# Designing a minibinder for a murein L,D-transpeptidase family protein

The target is a murein L,D-transpeptidase catalytic domain family protein from Bacteroidota.

Target sequence: MLYKLCFPLLLLGCIHCSGRKEHKTNRKPVPSTGTTTVSEETKRTETYAGRLLTYAQQNGYATDLAFLVDMKSSSGSNRFFVYSFEKKKIINKGLVTHGNCGEAFLTERRYGNTVGCNCTSLGKYKIGKKYYGRFGLAYKLHGLESTNNKAFERFVVLHGHSCVPDSETKPFPICQSNGCPTVSPHFLETLATYINKSEKPILLWIYE

Starting binder: QKLTREQLEAILLYFEMKRKGELDALAKSGDPDAQALLGNIEQYLAALADQMEKQGITNAEDVREAMRRLQ

Modelled complex:
């Protein structure tokens, strides 16, 4: 009898993500029990992903995957998606902050694009160059729409912070930022593997 | 402004965790993630306190009643 230890890692086995051998169909199976939120999240994701792929093709950005942040969801839910255009599905997800808009703790969502507002700016971003700063690894973000075109001037960056956990906290929210999309340090490492190997800039779309 | 379903769900969980001693366990943990979670929970509940008072929410049953009114 031989289980080969190598099997575990095979998962990676990678090649093909074998982990999904009892492979669900490419289209969504029936919604999970009793929550239309899961079904609505999937529909929203597919709609935004389709629009983003068209935009990427027309403007010379990466067309194999992109990042989506659904701000309609609670900050305690995995609302940062790595979406594979090739596989037509979410291939990774995690928690992400939103801006506090200058409040001690923002309880009613709002957004903004003015210098000093400390709000999240909705819109499409190009993920730019990495650097190492106060919070370690960070990626500069360039806003591509009128709603976020001050983001670079505002120093809105993708970075990590230990206040963001690796597991969902819903129904509780997570920490809030001064406008930067902030993720857990471990999730940032995962995102970095996609960003650093991409030939073209990866798009990030923060929407509600 | 009335509390949303999401806010009510969080308040309910807070009261249940408090009753079960789970907030105290987070406070005594040496794990920085547990300390951060507790801090976020307390800050969130403080931000909701005025609306909880206006709606007469002081315990888990008050929350369940408020959730029933939302359907």
């Amino acid at each position: 009898m031989l289980y080969k230890l190598c099997f575990p890692l095979l998962l990676l086995g990678c090649i093909h993500c074998s982990g999904r051998k009892e492979h669900k169909t490419n289209r969504k199976p029936v919604p999970s029990t009793g929550t239309t939120t899961v079904s609505e999240e999937t529909k929203r994701t597919e709609t935004y992903a389709g629009r983003l792929l068209t935009y990427a093709q027309q403007n010379g950005y990466a067309t194999d995957l992109a990042f989506l942040v659904d701000m309609k969801s609670s900050s305690g839910s995995n609302r940062f998606f790595v979406y594979s255009f090739e596989k037509k599905k979410i291939i990774n997800k995690g928690l992400v902050t939103h801006g506090n808009c200058g409040e001690a703790f923002l309880t009613e969502r709002r957004y903004g694009n003015t210098v000093g507002c400390n709000c999240t700016s909705l819109g499409k971003y190009k993920i730019g160059k990495k650097y190492y700063g106060r919070f370690g690894l960070a990626y500069k973000l360039h806003g591509l729409e009128s709603t976020n075109n001050k983001a670079f001037e505002r120093f809105v960056v993708l970075h990590g912070h230990s206040c963001v956990p690796d597991s969902e906290t819903k129904p509780f929210p997570i920490c809030q930022s001064n406008g930067c999309p902030t993720v857990s340090p471990h999730f940032l490492e995962t995102l970095a593997t996609y960003i650093n190997k991409s030939e073209k800039p990866i798009l990030l779309w923060i929407y509600e | 402004q009335k509390l949303t379903r999401e806010q009510l769900e969080a308040i309910l969980l807070y009261f249940e965790m408090k009753r079960k001693g789970e907030l105290d366990a987070l406070a005594k943990s040496g794990d920085p993630d547990a300390q951060a979670l507790l801090g976020n929970i307390e800050q969130y509940l403080a931000a909701l306190a005025d609306q909880m008072e206006k709606q007469g929410i002081t315990n888990a049953e008050d929350v369940r009643e408020a959730m029933r009114r939302l359907q």

All structures and binding effects described here are computed predictions, not measurements.

## p.Glu6Leu, p.Glu9Met and p.Ile41Trp

What do hydrophobic replacements in the binder's helices 1 and 3 do?

Prediction: This variant is expected to be a much weaker binder and is dropped. Originally, Glu6 hydrogen-bonds to target Ser74, while Glu9 and Ile41 rest against target Pro171 and Phe172, respectively. The variant cannot be placed reliably, leaving the cause unresolved.

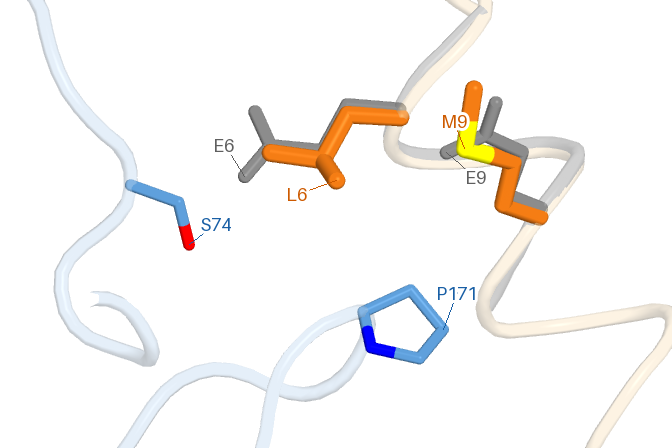
p.Glu6Leu and p.Glu9Met with target Ser74 and Pro171; old side chains are gray, new ones orange and target residues blue. Throughout, dashed lines are the polar contacts of just the one model drawn; only those that persist from model to model count as bonds in the text.

## p.Lys20Ser

Does shortening this helix 1 side chain matter?

Prediction: A stronger binder is expected, and it becomes the working design. The binder shifts, but neither lysine nor serine consistently touches the target, so contacts do not explain the gain.

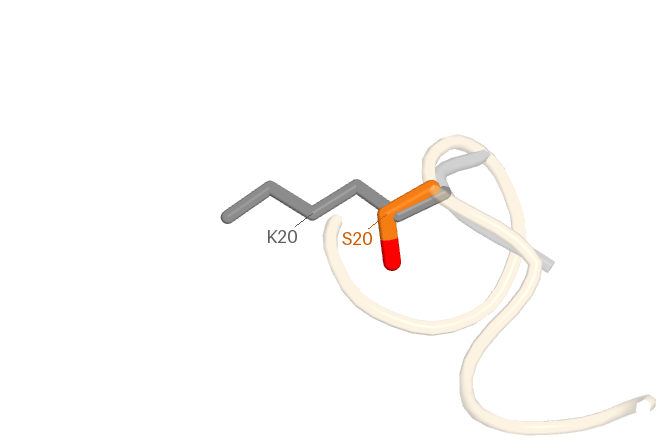
p.Lys20Ser, with no target residue close enough to draw.

## p.Asp33Val and p.Leu45Met

What follows when helix 3 loses a charge and gains a methionine?

Prediction: The expected result is a stronger binder, so both mutations are kept. Neither old residue has a lasting contact; after a shift, Val33 grazes target Pro165 and Met45 brushes target Phe172. Either small hydrophobic contact might help.

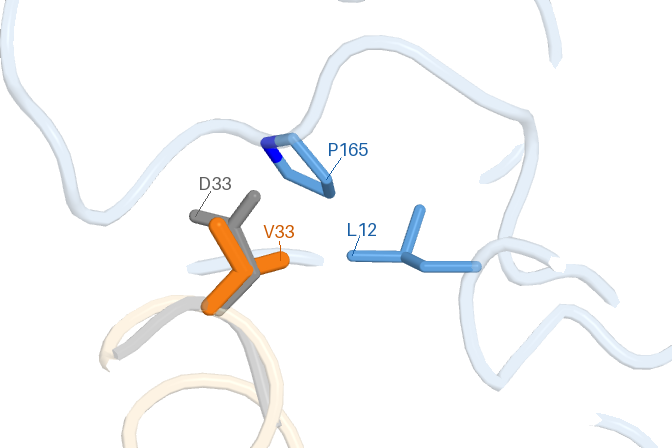
p.Asp33Val with target Leu12 and Pro165.

## p.Ala10His

How does a ring fare at this helix 1 position?

Prediction: Expected to be a far weaker binder, the variant is rejected. Like alanine, histidine lies against target Pro171 and Phe172, and it adds a hydrogen bond to the Pro171 backbone. However, the binder moves, losing the Glu6 bond to target Ser74 and the Glu9 contact with target Pro171. The ring probably needs more room than is available.

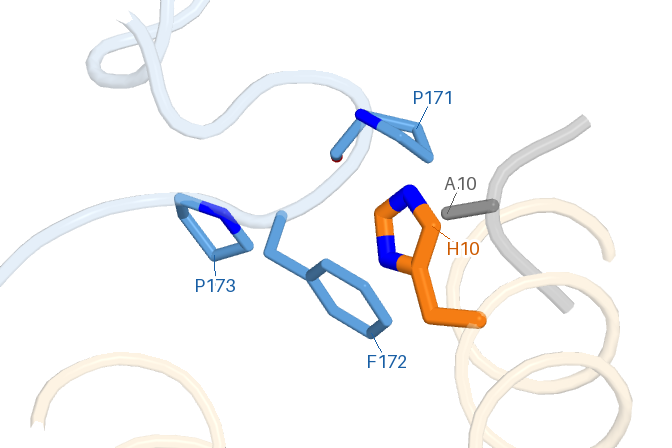
p.Ala10His with target Pro171, Phe172 and Pro173.

## p.Arg5Lys, p.Glu9Asp and p.Tyr44Val

What if side chains in helices 1 and 3 shrink?

Prediction: The outcome is an expected much weaker binder, and the working design stands. Arg5 has no regular partner, but Glu9 meets target Pro171 and Tyr44 meets target Phe105 and Pro173. No dependable pose emerges for the variant; losing the aromatic surface is one possible reason.

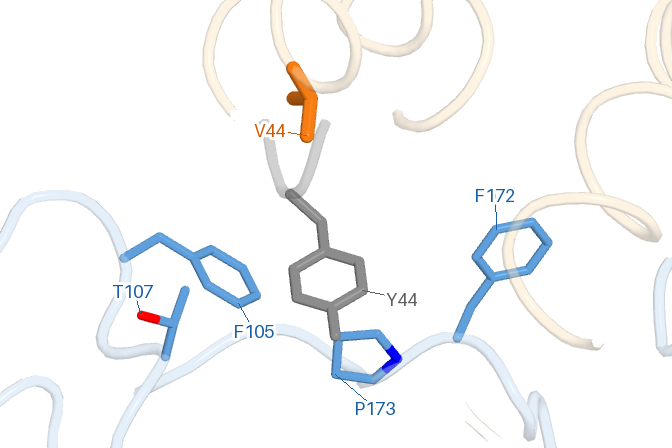
p.Tyr44Val with target Phe105, Thr107, Phe172 and Pro173.

## p.Arg5Met, p.Glu22His and p.Tyr44Leu

How does leucine at 44 fare alongside mutations in helices 1 and 2?

Prediction: This combination is expected to be a weaker binder and is set aside. Leu44 retains tyrosine's contacts with target Phe105 and Pro173, though it may cover them less fully. His22 newly reaches target Cys6, and position 5 stays out of contact.

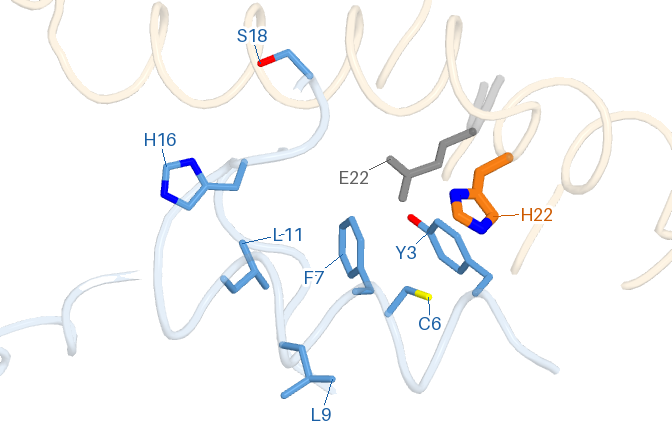
p.Glu22His with target residues including Tyr3, Cys6 and Phe7.

## p.Arg19Glu, p.Val33Asn and p.Glu42Gln

What comes of a charge reversal in helix 1 and new amides in helix 3?

Prediction: Together they yield an expected stronger binder, the new working design. The binder adopts a different pose. Where valine only grazed target Pro165, Asn33 nestles against Pro165 and Asp166, hydrogen-bonding to the latter's backbone and side chain. An amide can both donate and accept such bonds, which may explain the gain. Positions 19 and 42 lack stable contacts before and after, but could contribute indirectly.

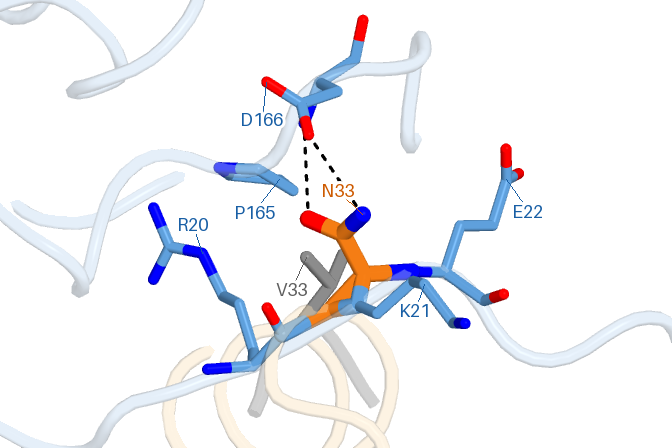
p.Val33Asn with target Pro165, Asp166 and Arg20 through Glu22.

## p.Ala34Gln, p.Asn40Tyr and p.Tyr44Phe

How does helix 3 respond to an added amide and altered aromatics?

Prediction: A much weaker binder is expected, so none is retained. Asn40 hydrogen-bonds to the backbones of target Cys163 and Cys175; Tyr40, in a different pose, keeps only the Cys163 bond. Phe44 trades target Phe105 for Phe172, and Gln34 newly skims target Leu12. The compact asparagine may fit this loop backbone better.

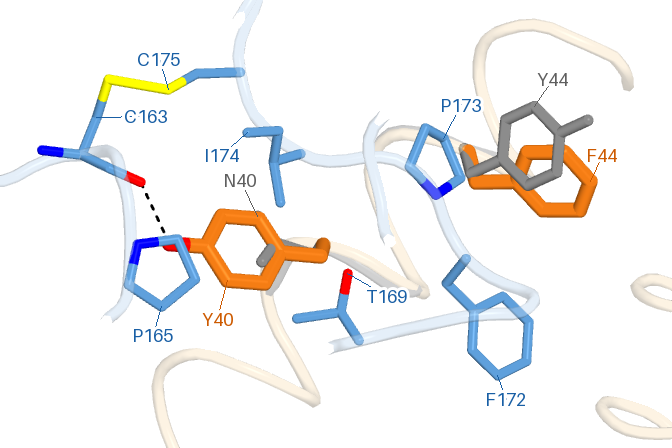
p.Asn40Tyr and p.Tyr44Phe with target residues including Cys163, Phe172, Pro173 and Cys175.

## p.Ser20Lys, p.Asp24Glu and p.Glu53Lys

What happens when lysine returns to 20, with mutations in helices 2 and 3?

Prediction: The variant is expected to be a comparable binder and is not adopted. None of these positions holds a target contact before or after. Serine's earlier advantage may therefore depend on context.

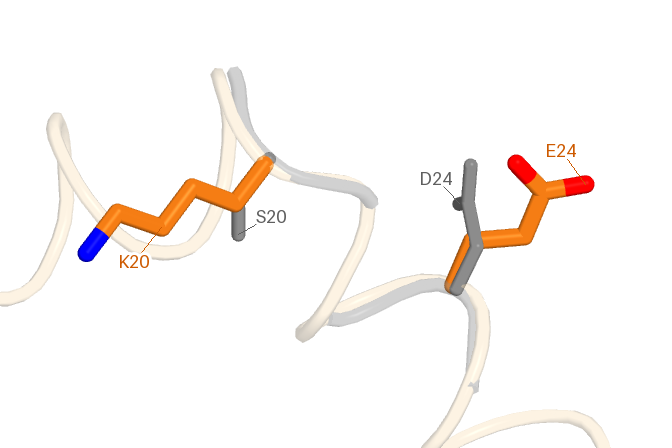
p.Ser20Lys and p.Asp24Glu, with no target residue close enough to draw.

## p.Lys18Gln, p.Asn33His and p.Ala46Ser

What do these polar replacements in helices 1 and 3 bring?

Prediction: They make for an expected far weaker binder and are discarded. The pose changes, and His33 merely brushes target Ser162, giving up asparagine's bonds to target Asp166. Its ring may not reproduce the amide's geometry. Gln18 picks up a faint contact with target Pro8, while position 46 stays free.

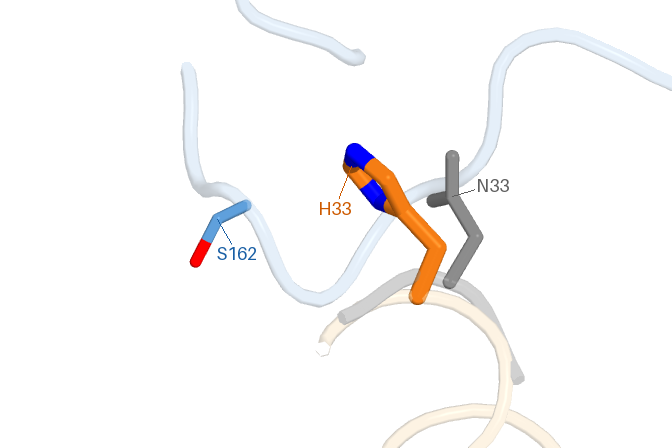
p.Asn33His with target Ser162.

## p.Lys18Arg, p.Ala47Ser and p.Glu53Ile

What about arginine in helix 1, with serine and isoleucine in helix 3?

Prediction: Neither a stronger nor a weaker binder is expected, and the working design stays. Ser47 sits against target Phe105 as alanine does, suggesting that either small residue fits. Positions 18 and 53 remain without steady partners.

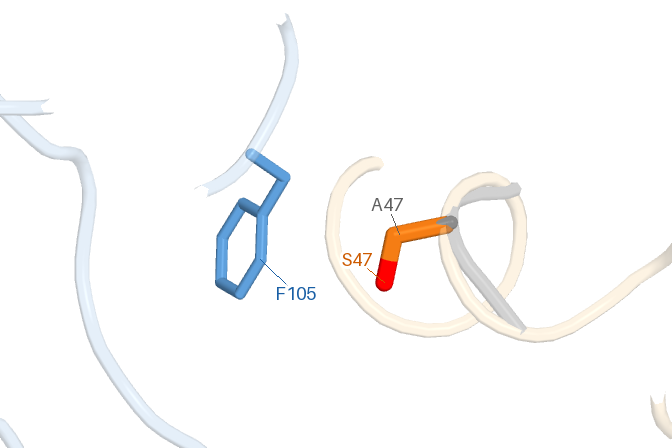
p.Ala47Ser with target Phe105.

## p.Leu13Ala

What does trimming this helix 1 leucine do?

Prediction: This is expected to be an equally good binder, and leucine stays. With a shift in pose, alanine still reaches target Pro171 and Phe172, so the extra bulk seems dispensable.

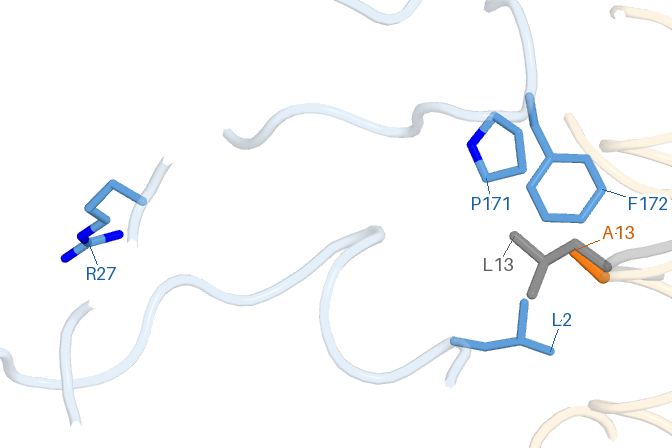
p.Leu13Ala with target Leu2, Arg27, Pro171 and Phe172.

## p.Glu22Tyr, p.Ala36Leu and p.Glu53Arg

How do larger side chains in helices 2 and 3 fare?

Prediction: The set is expected to be a much weaker binder and is left behind. Leu36 keeps alanine's contact with target Cys163, Tyr22 newly meets target Pro8, and position 53 remains free. Binder Gln43 gains a backbone bond to target Ala104, but Asn33 loses its bonds to target Asp166. Leucine may wedge that end of helix 3 away.

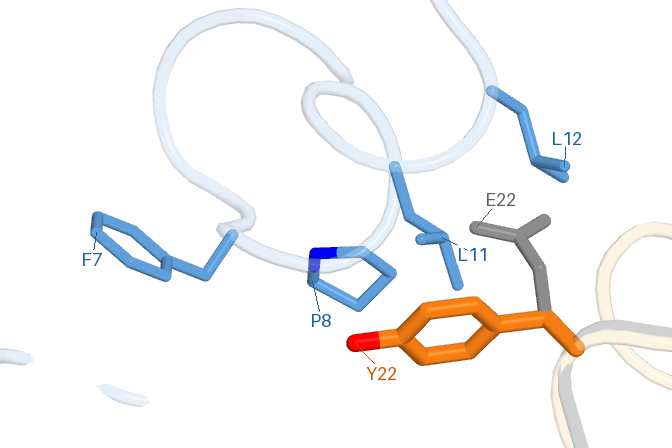
p.Glu22Tyr with target Phe7, Pro8, Leu11 and Leu12.

## p.Asp24Glu and p.Asn33Asp

What if an acid lengthens in helix 2 and another returns to helix 3?

Prediction: The pair gives an expected far weaker binder and is not kept. In a different pose, Asp33 loses the bonds to target Asp166 and only grazes target Met1. Aspartate's side chain cannot donate hydrogen bonds as asparagine's does and may repel Asp166. Position 24, out of contact and tolerated as glutamate earlier, is the less likely cause.

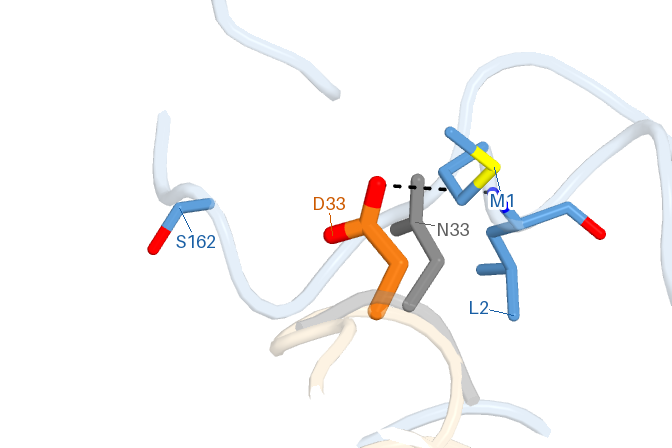
p.Asn33Asp with target Met1, Leu2 and Ser162.

## p.Ala10Trp, p.Asn33Lys and p.Ala46Glu

What results from tryptophan in helix 1 and new charges in helix 3?

Prediction: Here a much weaker binder is expected, leaving the working design unchanged. The variant has no trustworthy pose. Tryptophan may crowd target Pro171 and Phe172, where alanine fits, and lysine may fail to replace asparagine's bonds to target Asp166. Ala46 has no contact to lose.

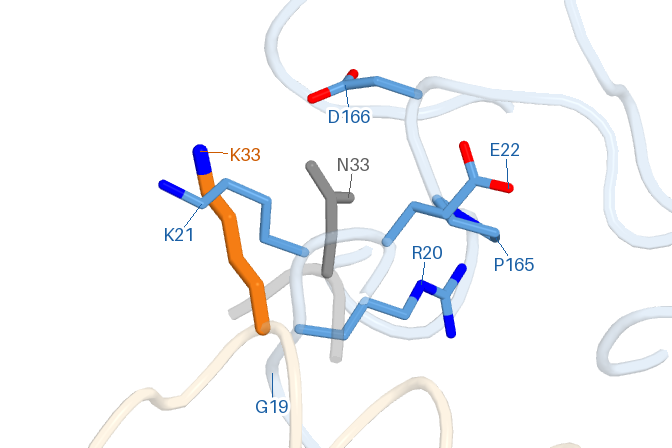
p.Asn33Lys with target Pro165, Asp166 and Gly19 through Glu22.

## The final design

The best design carries p.Arg19Glu, p.Lys20Ser, p.Asp33Asn, p.Glu42Gln and p.Leu45Met. It is expected to be a much stronger binder than the start, with a confidently modelled interface.

Final binder: QKLTREQLEAILLYFEMKESGELDALAKSGDPNAQALLGNIQQYMAALADQMEKQGITNAEDVREAMRRLQ

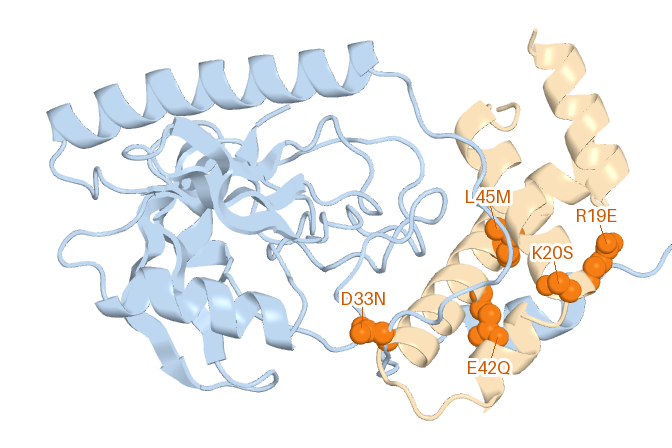
The final complex, with the target pale blue, the binder pale orange and side chains that differ from the start as orange spheres.

## What this target wants

The predictions favor hydrophobic cover for the target's loop at Pro171 and Phe172, supplied by binder Ala10, Leu13, Tyr14, Met17 and Ile41, with Leu37 against target Thr169. Position 10 appears to need a small side chain, whereas 13 accepts leucine or alanine. Binder Gln43, Tyr44 and a small residue at 47 meet target Phe105, and Tyr44 also covers target Pro173.

They also favor compact amides: binder Asn33 bonding to target Asp166, and Asn40 to the backbones of target Cys163 and Cys175, with Ala36 between them.

The models argue against bulk at binder position 10. They also disfavor enlarging 36 or 40, replacing Tyr44, and histidine, aspartate or lysine at 33, although each of these is tested only alongside other mutations.